# Designing an antibody against a HicA family toxin

The surface this antibody covers is mostly loop, bordered by the end of a helix and a short strand. It belongs to a bacterial HicA family toxin from a type II toxin-antitoxin system.

Target: MKRLNLEKHMEKHGCYFIREGGKHSIWGSPHSTRQPGVPRHRNIPRGTVRKICKELNIPDPFNKN

Starting Fv: VH: QVQLKQSGPGLVAPSQSLSITCTVSGFPLSGYTVSWVRQPPGKGLEWLGVIYTGGDTGYNSALKSRLTISKDNSKSQVFLKMNSLQSEDTARYYCASQPLSYYGMKYWGQGTSVTVSA VL: DVLMTQSPLSLPVSLGDQASISCRSSQSLVVSPDVTLLEWYLQKPGQSPKLLIYKASNRASGVPNRFSGSGSGTDFTLKISRVEAEDLGVYYCFQTLRYPYTFGGGTKLEIK

Predicted starting complex, target first:
């Protein structure tokens, strides 16, 4: 999944950028107290996207009802 | 329009369990985060816990050992279970929902008055 | 835990007055430049609480523009420019930075 599309998905659900970390960007959610890192690659593996969305408590972007 | 309707017992004996059901209508429960909040008579609001759309939960640490929040998306129901009730648990118990794309608890149930007899 | 302290406990007003309610948090609620995890709720007598303000300064839908939220870091203010009878009740601030999420102790807005 392109990083930009993941970021749009996170923002759609109210998630926000906090700061840049060493290897990744740190994000928060109104639906979680966890602050996962998003890798700074242009494409992010599907498994990593699912883990990030689970930590943010937002829907998996790959499961379109 | 989104509505939250609550059901559950009004009187509970000491050391017994409380079960309250919050039924959501107007939109699928799968699109909401739901919190539970209580208010003792004449006092302020206390957050109890939350269940997110994916089923993950968070609890008030002071109550965590006695609380379970769960849901059934197919029935549009969220459940609060609280064990070992004492007189200080006497309160009005609310469910409140937050849409996934929104901040804040926008929709509230009518509340369930729970009295724990000494 | 994040402690939320409101003042005053009681705020007597005349209709048409400006009202100002303070909330202080024991920790900064700012998580990004555009996101502060502070909400305001009004509970009218005999009713469920109602969301007024989210992210410190954003009015919830259907909330009149006489309500405004402001503040930074740990100090927050709710203002009502011209109090109406429907504004009477108890106002709570609420933080969602850390579990347990916590309300302030409340401020009762009442007629003199």
């Amino acid at each position: 999944m392109k990083r930009l599309n993941l970021e749009k998905h996170m923002e759609k659900h109210g998630c926000y950028f906090i700061r840049e970390g060493g290897k990744h960007s740190i994000w928060g959610s109104p639906h979680s107290t966890r602050q996962p890192g998003v890798p700074r690659h242009r494409n992010i593996p599907r498994g990593t996207v699912r883990k990030i969305c689970k930590e943010l408590n937002i829907p998996d972007p790959f499961n379109k009802n | 329009q989104v509505q939250l309707k609550q059901s559950g017992p009004g009187l509970v004996a000491p050391s017994q369990s409380l079960s309250i059901t919050c039924t959501v209508s107007g939109f699928p429960l799968s699109g909401y985060t739901v919190s539970w909040v209580r208010q003792p008579p004449g006092k302020g609001l206390e957050w109890l816990g939350v269940i997110y759309t994916g089923g993950d939960t968070g609890y008030n640490s002071a109550l965590k050992s006695r609380l379970t929040i769960s849901k059934d998306n197919s029935k549009s129901q969220v459940f609060l279970k609280m064990n070992s009730l004492q007189s200080e648990d006497t309160a009005r118990y609310y469910c409140a929902s937050q849409p996934l794309s929104y901040y804040g608890m926008k929709y509230w149930g009518q509340g369930t008055s729970v009295t724990v007899s000494a | 835990d994040v402690l939320m302290t409101q003042s005053p406990l009681s705020l007597p007003v005349s209709l048409g007055d400006q009202a100002s309610i303070s909330c202080r948090s024991s920790q900064s609620l700012v998580v990004s430049p555009d996101v502060t995890l502070l909400e305001w709720y009004l509970q009218k007598p005999g009713q469920s609480p109602k969301l007024l303000i989210y992210k410190a300064s954003n009015r919830a839908s259907g909330v009149p523009n006489r309500f405004s939220g402001s503040g930074s870091g740990t100090d927050f203010t709710l203002k009502i420019s011209r109090v109406e009878a429907e504004d009477l009740g108890v106002y709570y601030c609420f933080q969602t930075l850390r579990y347990p999420y916590t309300f302030g102790g409340g401020t009762k807005l009442e007629i003199k």

Numbering is sequential along each chain. All structures and outcomes here are computed predictions, untested by experiment. Each variant is made from, and compared with, the best design so far, called the template.

## Heavy Q98H

Heavy Gln98, in CDR-H3, packs against target His31. The Q98H mutant should bind less avidly than the template. The model cannot place it reliably, so a poor fit for the rigid ring is only a guess.

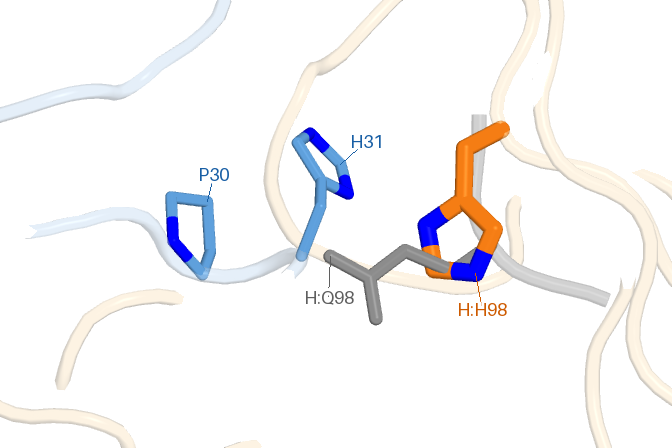
Heavy Q98H near target Pro30 and His31, with the old side chain gray, the new one orange and the target blue. Dashes in these pictures mark polar contacts in a single prediction; the text goes by what most predictions agree on, which may be fewer bonds.

## Heavy T53I

Heavy Thr53, in CDR-H2, only grazes target Asn57. Of the template and T53I, the better predicted binder is the variant. Isoleucine packs against target Asn57, Ile58 and Pro59, so its larger, nonpolar side chain probably suits this partly hydrophobic loop. T53I joins the template.

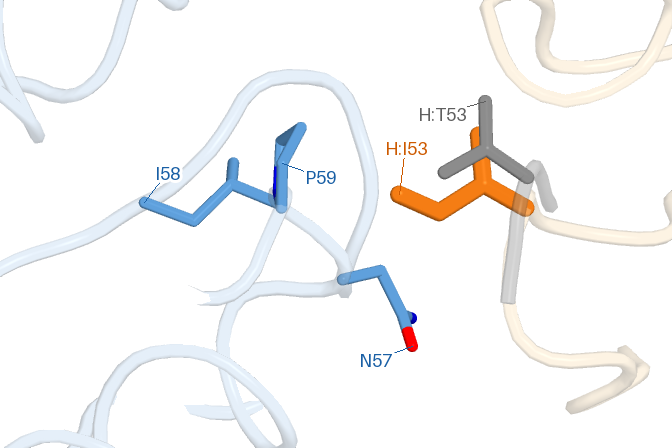
Heavy T53I with target Asn57, Ile58 and Pro59.

## Heavy S101G

Heavy Ser101, in CDR-H3, brushes target Lys12 and His13. With S101G, the binder is predicted to hold the target more firmly. The backbone hydrogen bond to target His31 passes from heavy Leu100 to Gly101. Heavy Gln98 gains a hydrogen bond to the target Pro30 backbone, while heavy Tyr103 stops packing against target Gly14. Glycine's backbone freedom may let the loop settle better. S101G is carried forward.

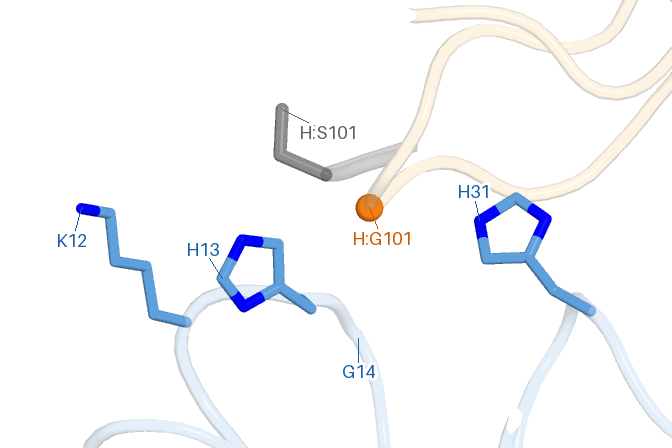
Heavy S101G with target Lys12, His13, Gly14 and His31.

## Heavy L100S

Heavy Leu100, in CDR-H3, rests against target His13 and Pro59. Modelling L100S suggests poorer binding. Serine hydrogen-bonds to His13 but no longer packs against Pro59, and heavy Tyr103 regains its packing on target Gly14. These gains apparently cannot replace the longer side chain.

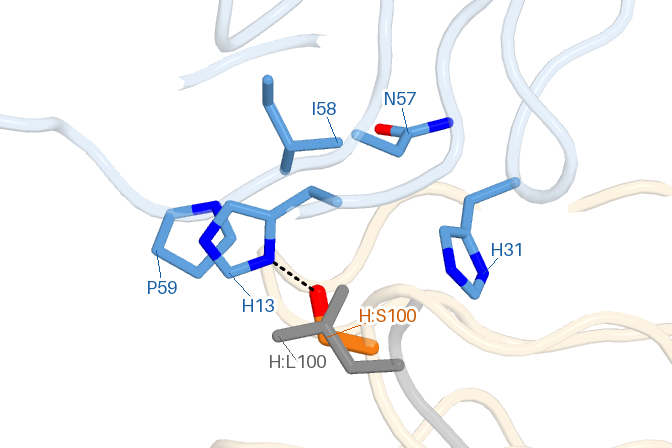
Heavy L100S with target His13, His31, Asn57, Ile58 and Pro59.

## Heavy Y103F

Heavy Tyr103, in CDR-H3, hydrogen-bonds to the target Gly14 backbone and lies against target Tyr16 and Pro30. Y103F yields a binder expected to grip about as firmly as the template. The ring keeps its packing but loses the hydrogen bond, while the heavy Pro99 backbone gains one to target His31. The hydroxyl seems dispensable. The template retains tyrosine.

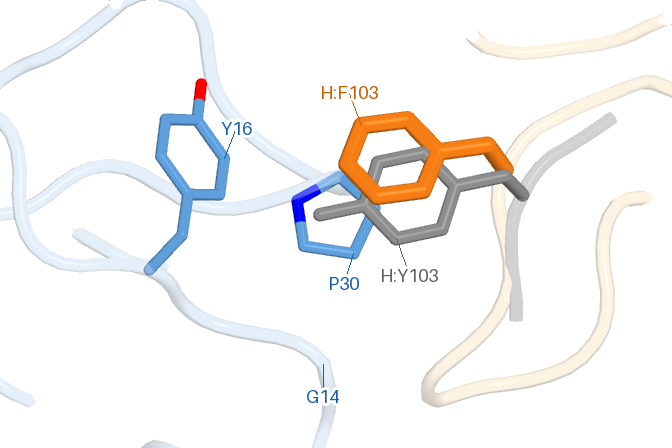
Heavy Y103F with target Gly14, Tyr16 and Pro30.

## Heavy Y52F

Heavy Tyr52, in CDR-H2, packs against target His31 and Asn57. The Y52F mutant should bind less avidly than the template. Phenylalanine keeps these contacts and adds target Ser32, so the contacts do not explain the decline.

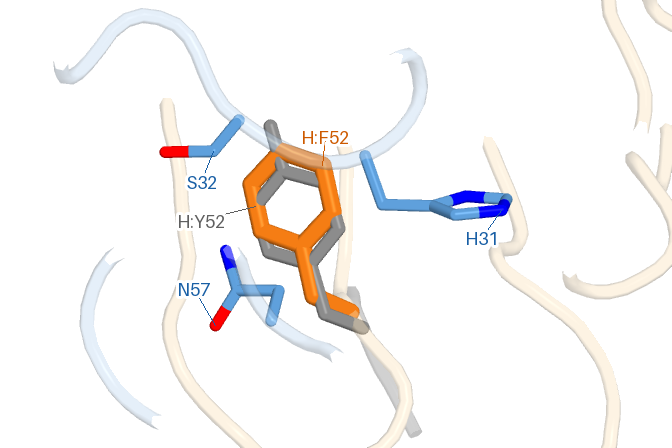
Heavy Y52F with target His31, Ser32 and Asn57.

## Light V35L

Light Val35, in CDR-L1, sits against target Tyr16. Between the template and V35L, the template is by far the better predicted binder. The variant has no dependable bound structure. Leucine is longer and branches farther from the backbone, which may crowd this spot.

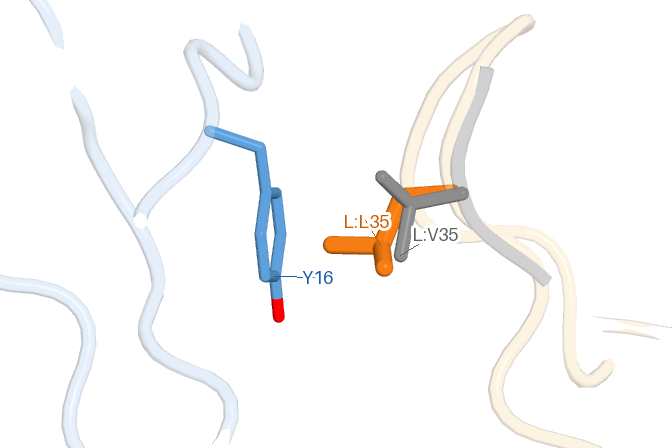
Light V35L, laid onto the earlier design's pose, beside target Tyr16.

## Heavy L100Q

Heavy Leu100 contacts target His13 and Pro59. With L100Q, the binder is expected to hold the target about as firmly. Glutamine stays against Pro59 and trades His13 for target His31. Reach may therefore matter more than a purely nonpolar side chain. Leucine remains in the template.

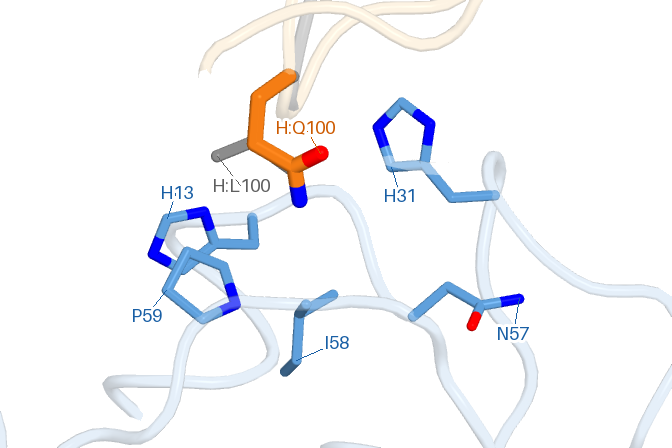
Heavy L100Q with target His13, His31, Asn57, Ile58 and Pro59.

## Heavy L100A

This mutation shortens heavy Leu100, which spans target His13 and Pro59, to a methyl group. Modelling L100A suggests much poorer binding. Alanine only skims target His13 and His31. It offers neither leucine's reach nor serine's hydrogen bond, which may explain the larger loss.

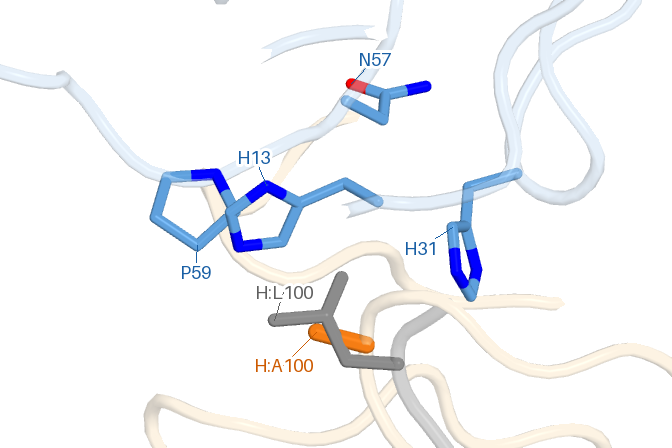
Heavy L100A with target His13, His31, Asn57 and Pro59.

## Heavy G101Q

Heavy Gly101 hydrogen-bonds through its backbone to target His31. G101Q yields a binder predicted to grip less firmly than the template. Glutamine just brushes target Lys12. The His31 bond returns to heavy Leu100, heavy Tyr103 again packs against target Gly14, and heavy Gln98 loses its bond to target Pro30. This resembles the loop with serine, suggesting that a side chain here hinders the arrangement glycine allows.

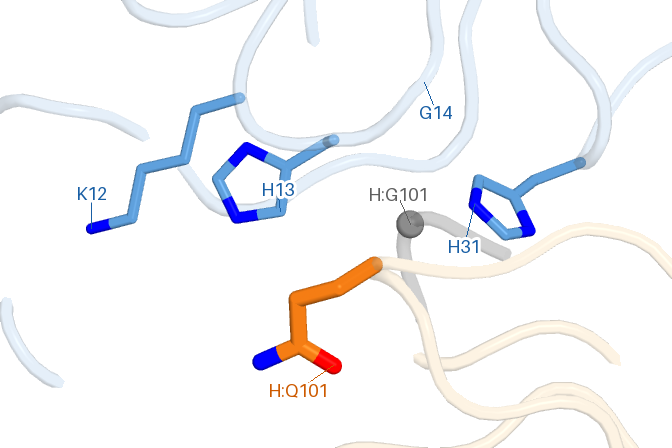
Heavy G101Q with target Lys12, His13, Gly14 and His31.

## Heavy D56S

Heavy Asp56, in CDR-H2, forms a salt bridge with target Arg34. The D56S mutant should bind far less avidly than the template. Its placement on the target is uncertain. Neutral serine cannot pair with arginine's positive charge, the likely cause of the loss.

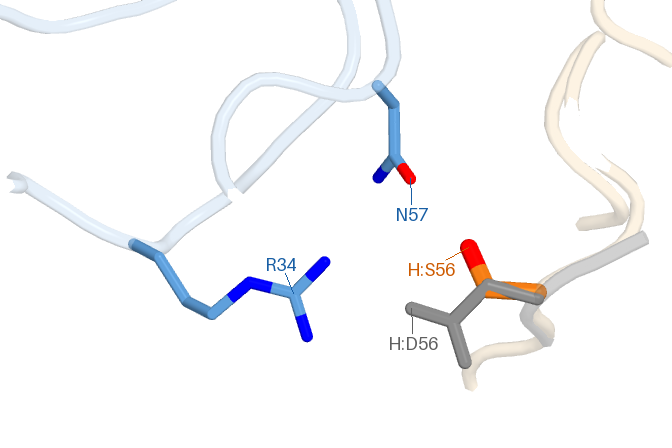
Heavy D56S, laid onto the earlier design's pose, with target Arg34 and Asn57.

## Heavy L100R

Here arginine replaces heavy Leu100, the neighbour of target His13 and Pro59. Of the two designs, the template is predicted to be much the better binder. No trustworthy complex emerges for L100R. Arginine has ample reach, but its extra length and positive charge may be hard to accommodate.

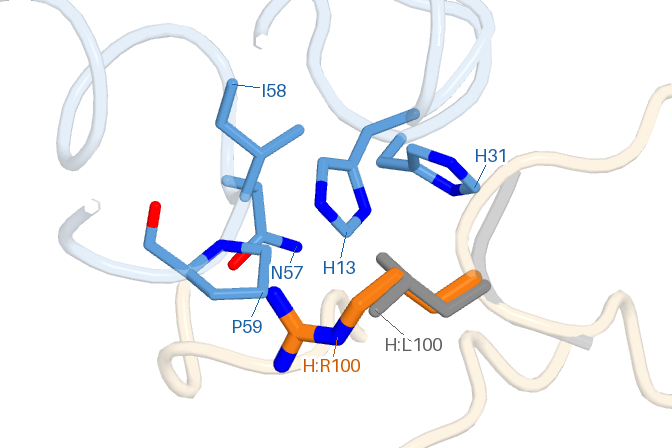
Heavy L100R with target His13, His31, Asn57, Ile58 and Pro59.

## Heavy Q98N

Heavy Gln98 packs against target His31 and hydrogen-bonds to the target Pro30 backbone. With Q98N, the binder is predicted to hold the target less firmly. Asparagine loses the bond and makes only faint contact with His31. Taken with Q98H, this suggests that the site needs glutamine's length and flexibility.

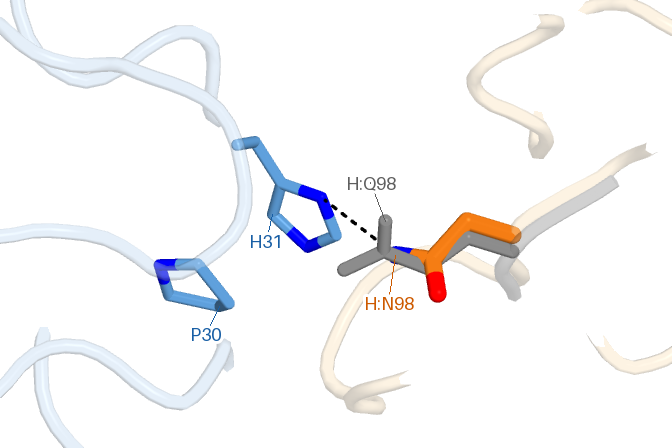
Heavy Q98N with target Pro30 and His31.

## Heavy Y103G

Heavy Tyr103 lies against target Tyr16 and Pro30 and bonds to the Gly14 backbone. Modelling Y103G suggests much poorer binding. Glycine has no lasting contact with the target. Heavy Gly101 swaps its bond to target His31 for one to the His13 backbone, while light Ser32 bonds to the target Phe17 backbone and packs against Ile18. These new contacts apparently cannot make up for the ring.

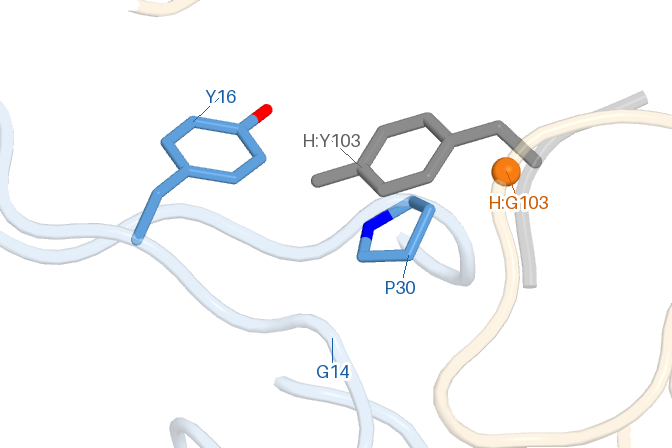
Heavy Y103G with target Gly14, Tyr16 and Pro30.

## Heavy Y103H

This mutation gives heavy Tyr103, the partner of target Gly14, Tyr16 and Pro30, a smaller ring. Y103H yields a binder expected to grip about as firmly as the template. Histidine packs only against Pro30. Every tolerated residue here shares that contact, so a ring against the proline may be what counts. The template is unchanged.

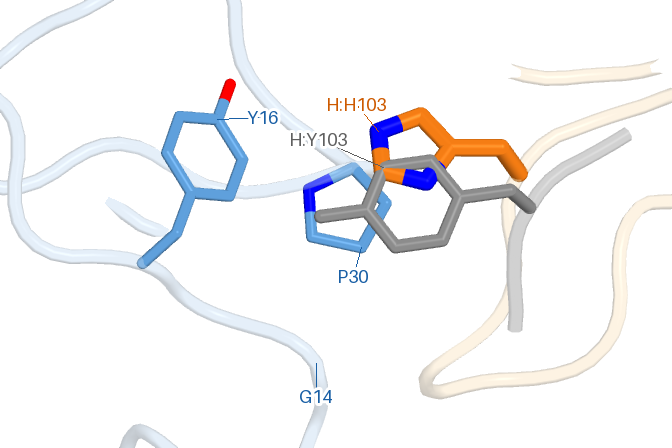
Heavy Y103H with target Gly14, Tyr16 and Pro30.

## Light L97A

Light Leu97, in CDR-L3, has only a glancing contact with target Thr33. The L97A mutant should bind far less avidly than the template. Alanine makes no persistent target contact, and CDR-H2 changes partners. Heavy Tyr52 exchanges target Asn57 for Ser32, and heavy Ile53 leaves target Ile58 and Pro59 for His31. Leucine may support the loops that position the antibody, since its direct contact hardly explains so large an effect.

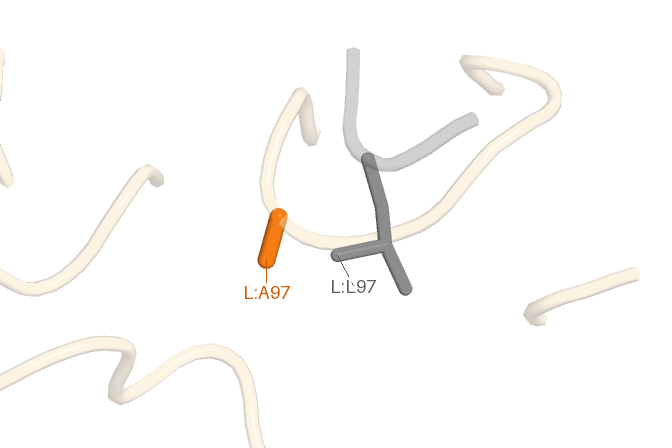
Light L97A, with no target residue close enough to be drawn.

## The best design

The best design carries heavy T53I and S101G. It is predicted to bind far better than the starting Fv, with moderate confidence in the modelled interface.

Final Fv: VH: QVQLKQSGPGLVAPSQSLSITCTVSGFPLSGYTVSWVRQPPGKGLEWLGVIYIGGDTGYNSALKSRLTISKDNSKSQVFLKMNSLQSEDTARYYCASQPLGYYGMKYWGQGTSVTVSA VL: DVLMTQSPLSLPVSLGDQASISCRSSQSLVVSPDVTLLEWYLQKPGQSPKLLIYKASNRASGVPNRFSGSGSGTDFTLKISRVEAEDLGVYYCFQTLRYPYTFGGGTKLEIK

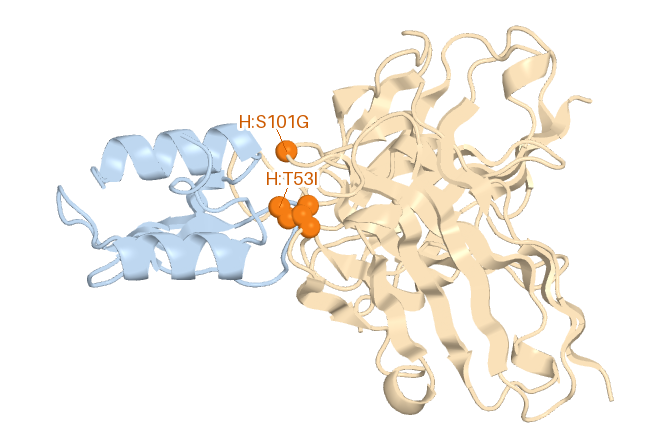
The whole final complex, with the target pale blue, the binder pale orange and side chains that differ from the start as orange spheres.

## What this target wants from a binder

The predictions favor a heavy chain gathered around target Pro30 and His31. This means glutamine at heavy 98, glycine at heavy 101, tyrosine at heavy 52 and an aromatic ring at heavy 103. Target Pro59 is best met by isoleucine at heavy 53 and a medium-length, uncharged side chain, leucine or glutamine, at heavy 100. Target Arg34 calls for the negative charge of heavy Asp56.

On the light chain, the predictions favor compact Val35 against target Tyr16, and Leu97 despite its slight contact. Heavy Thr33 and light Val31, Tyr99 and Tyr101 also contact the target but remain unvaried.

The changes to avoid, by these predictions, are small residues or arginine at heavy 100, a side chain at heavy 101, and histidine or asparagine at heavy 98. So are removing the heavy 52 hydroxyl, the heavy 56 charge or the heavy 103 ring, enlarging light 35, and shrinking light 97.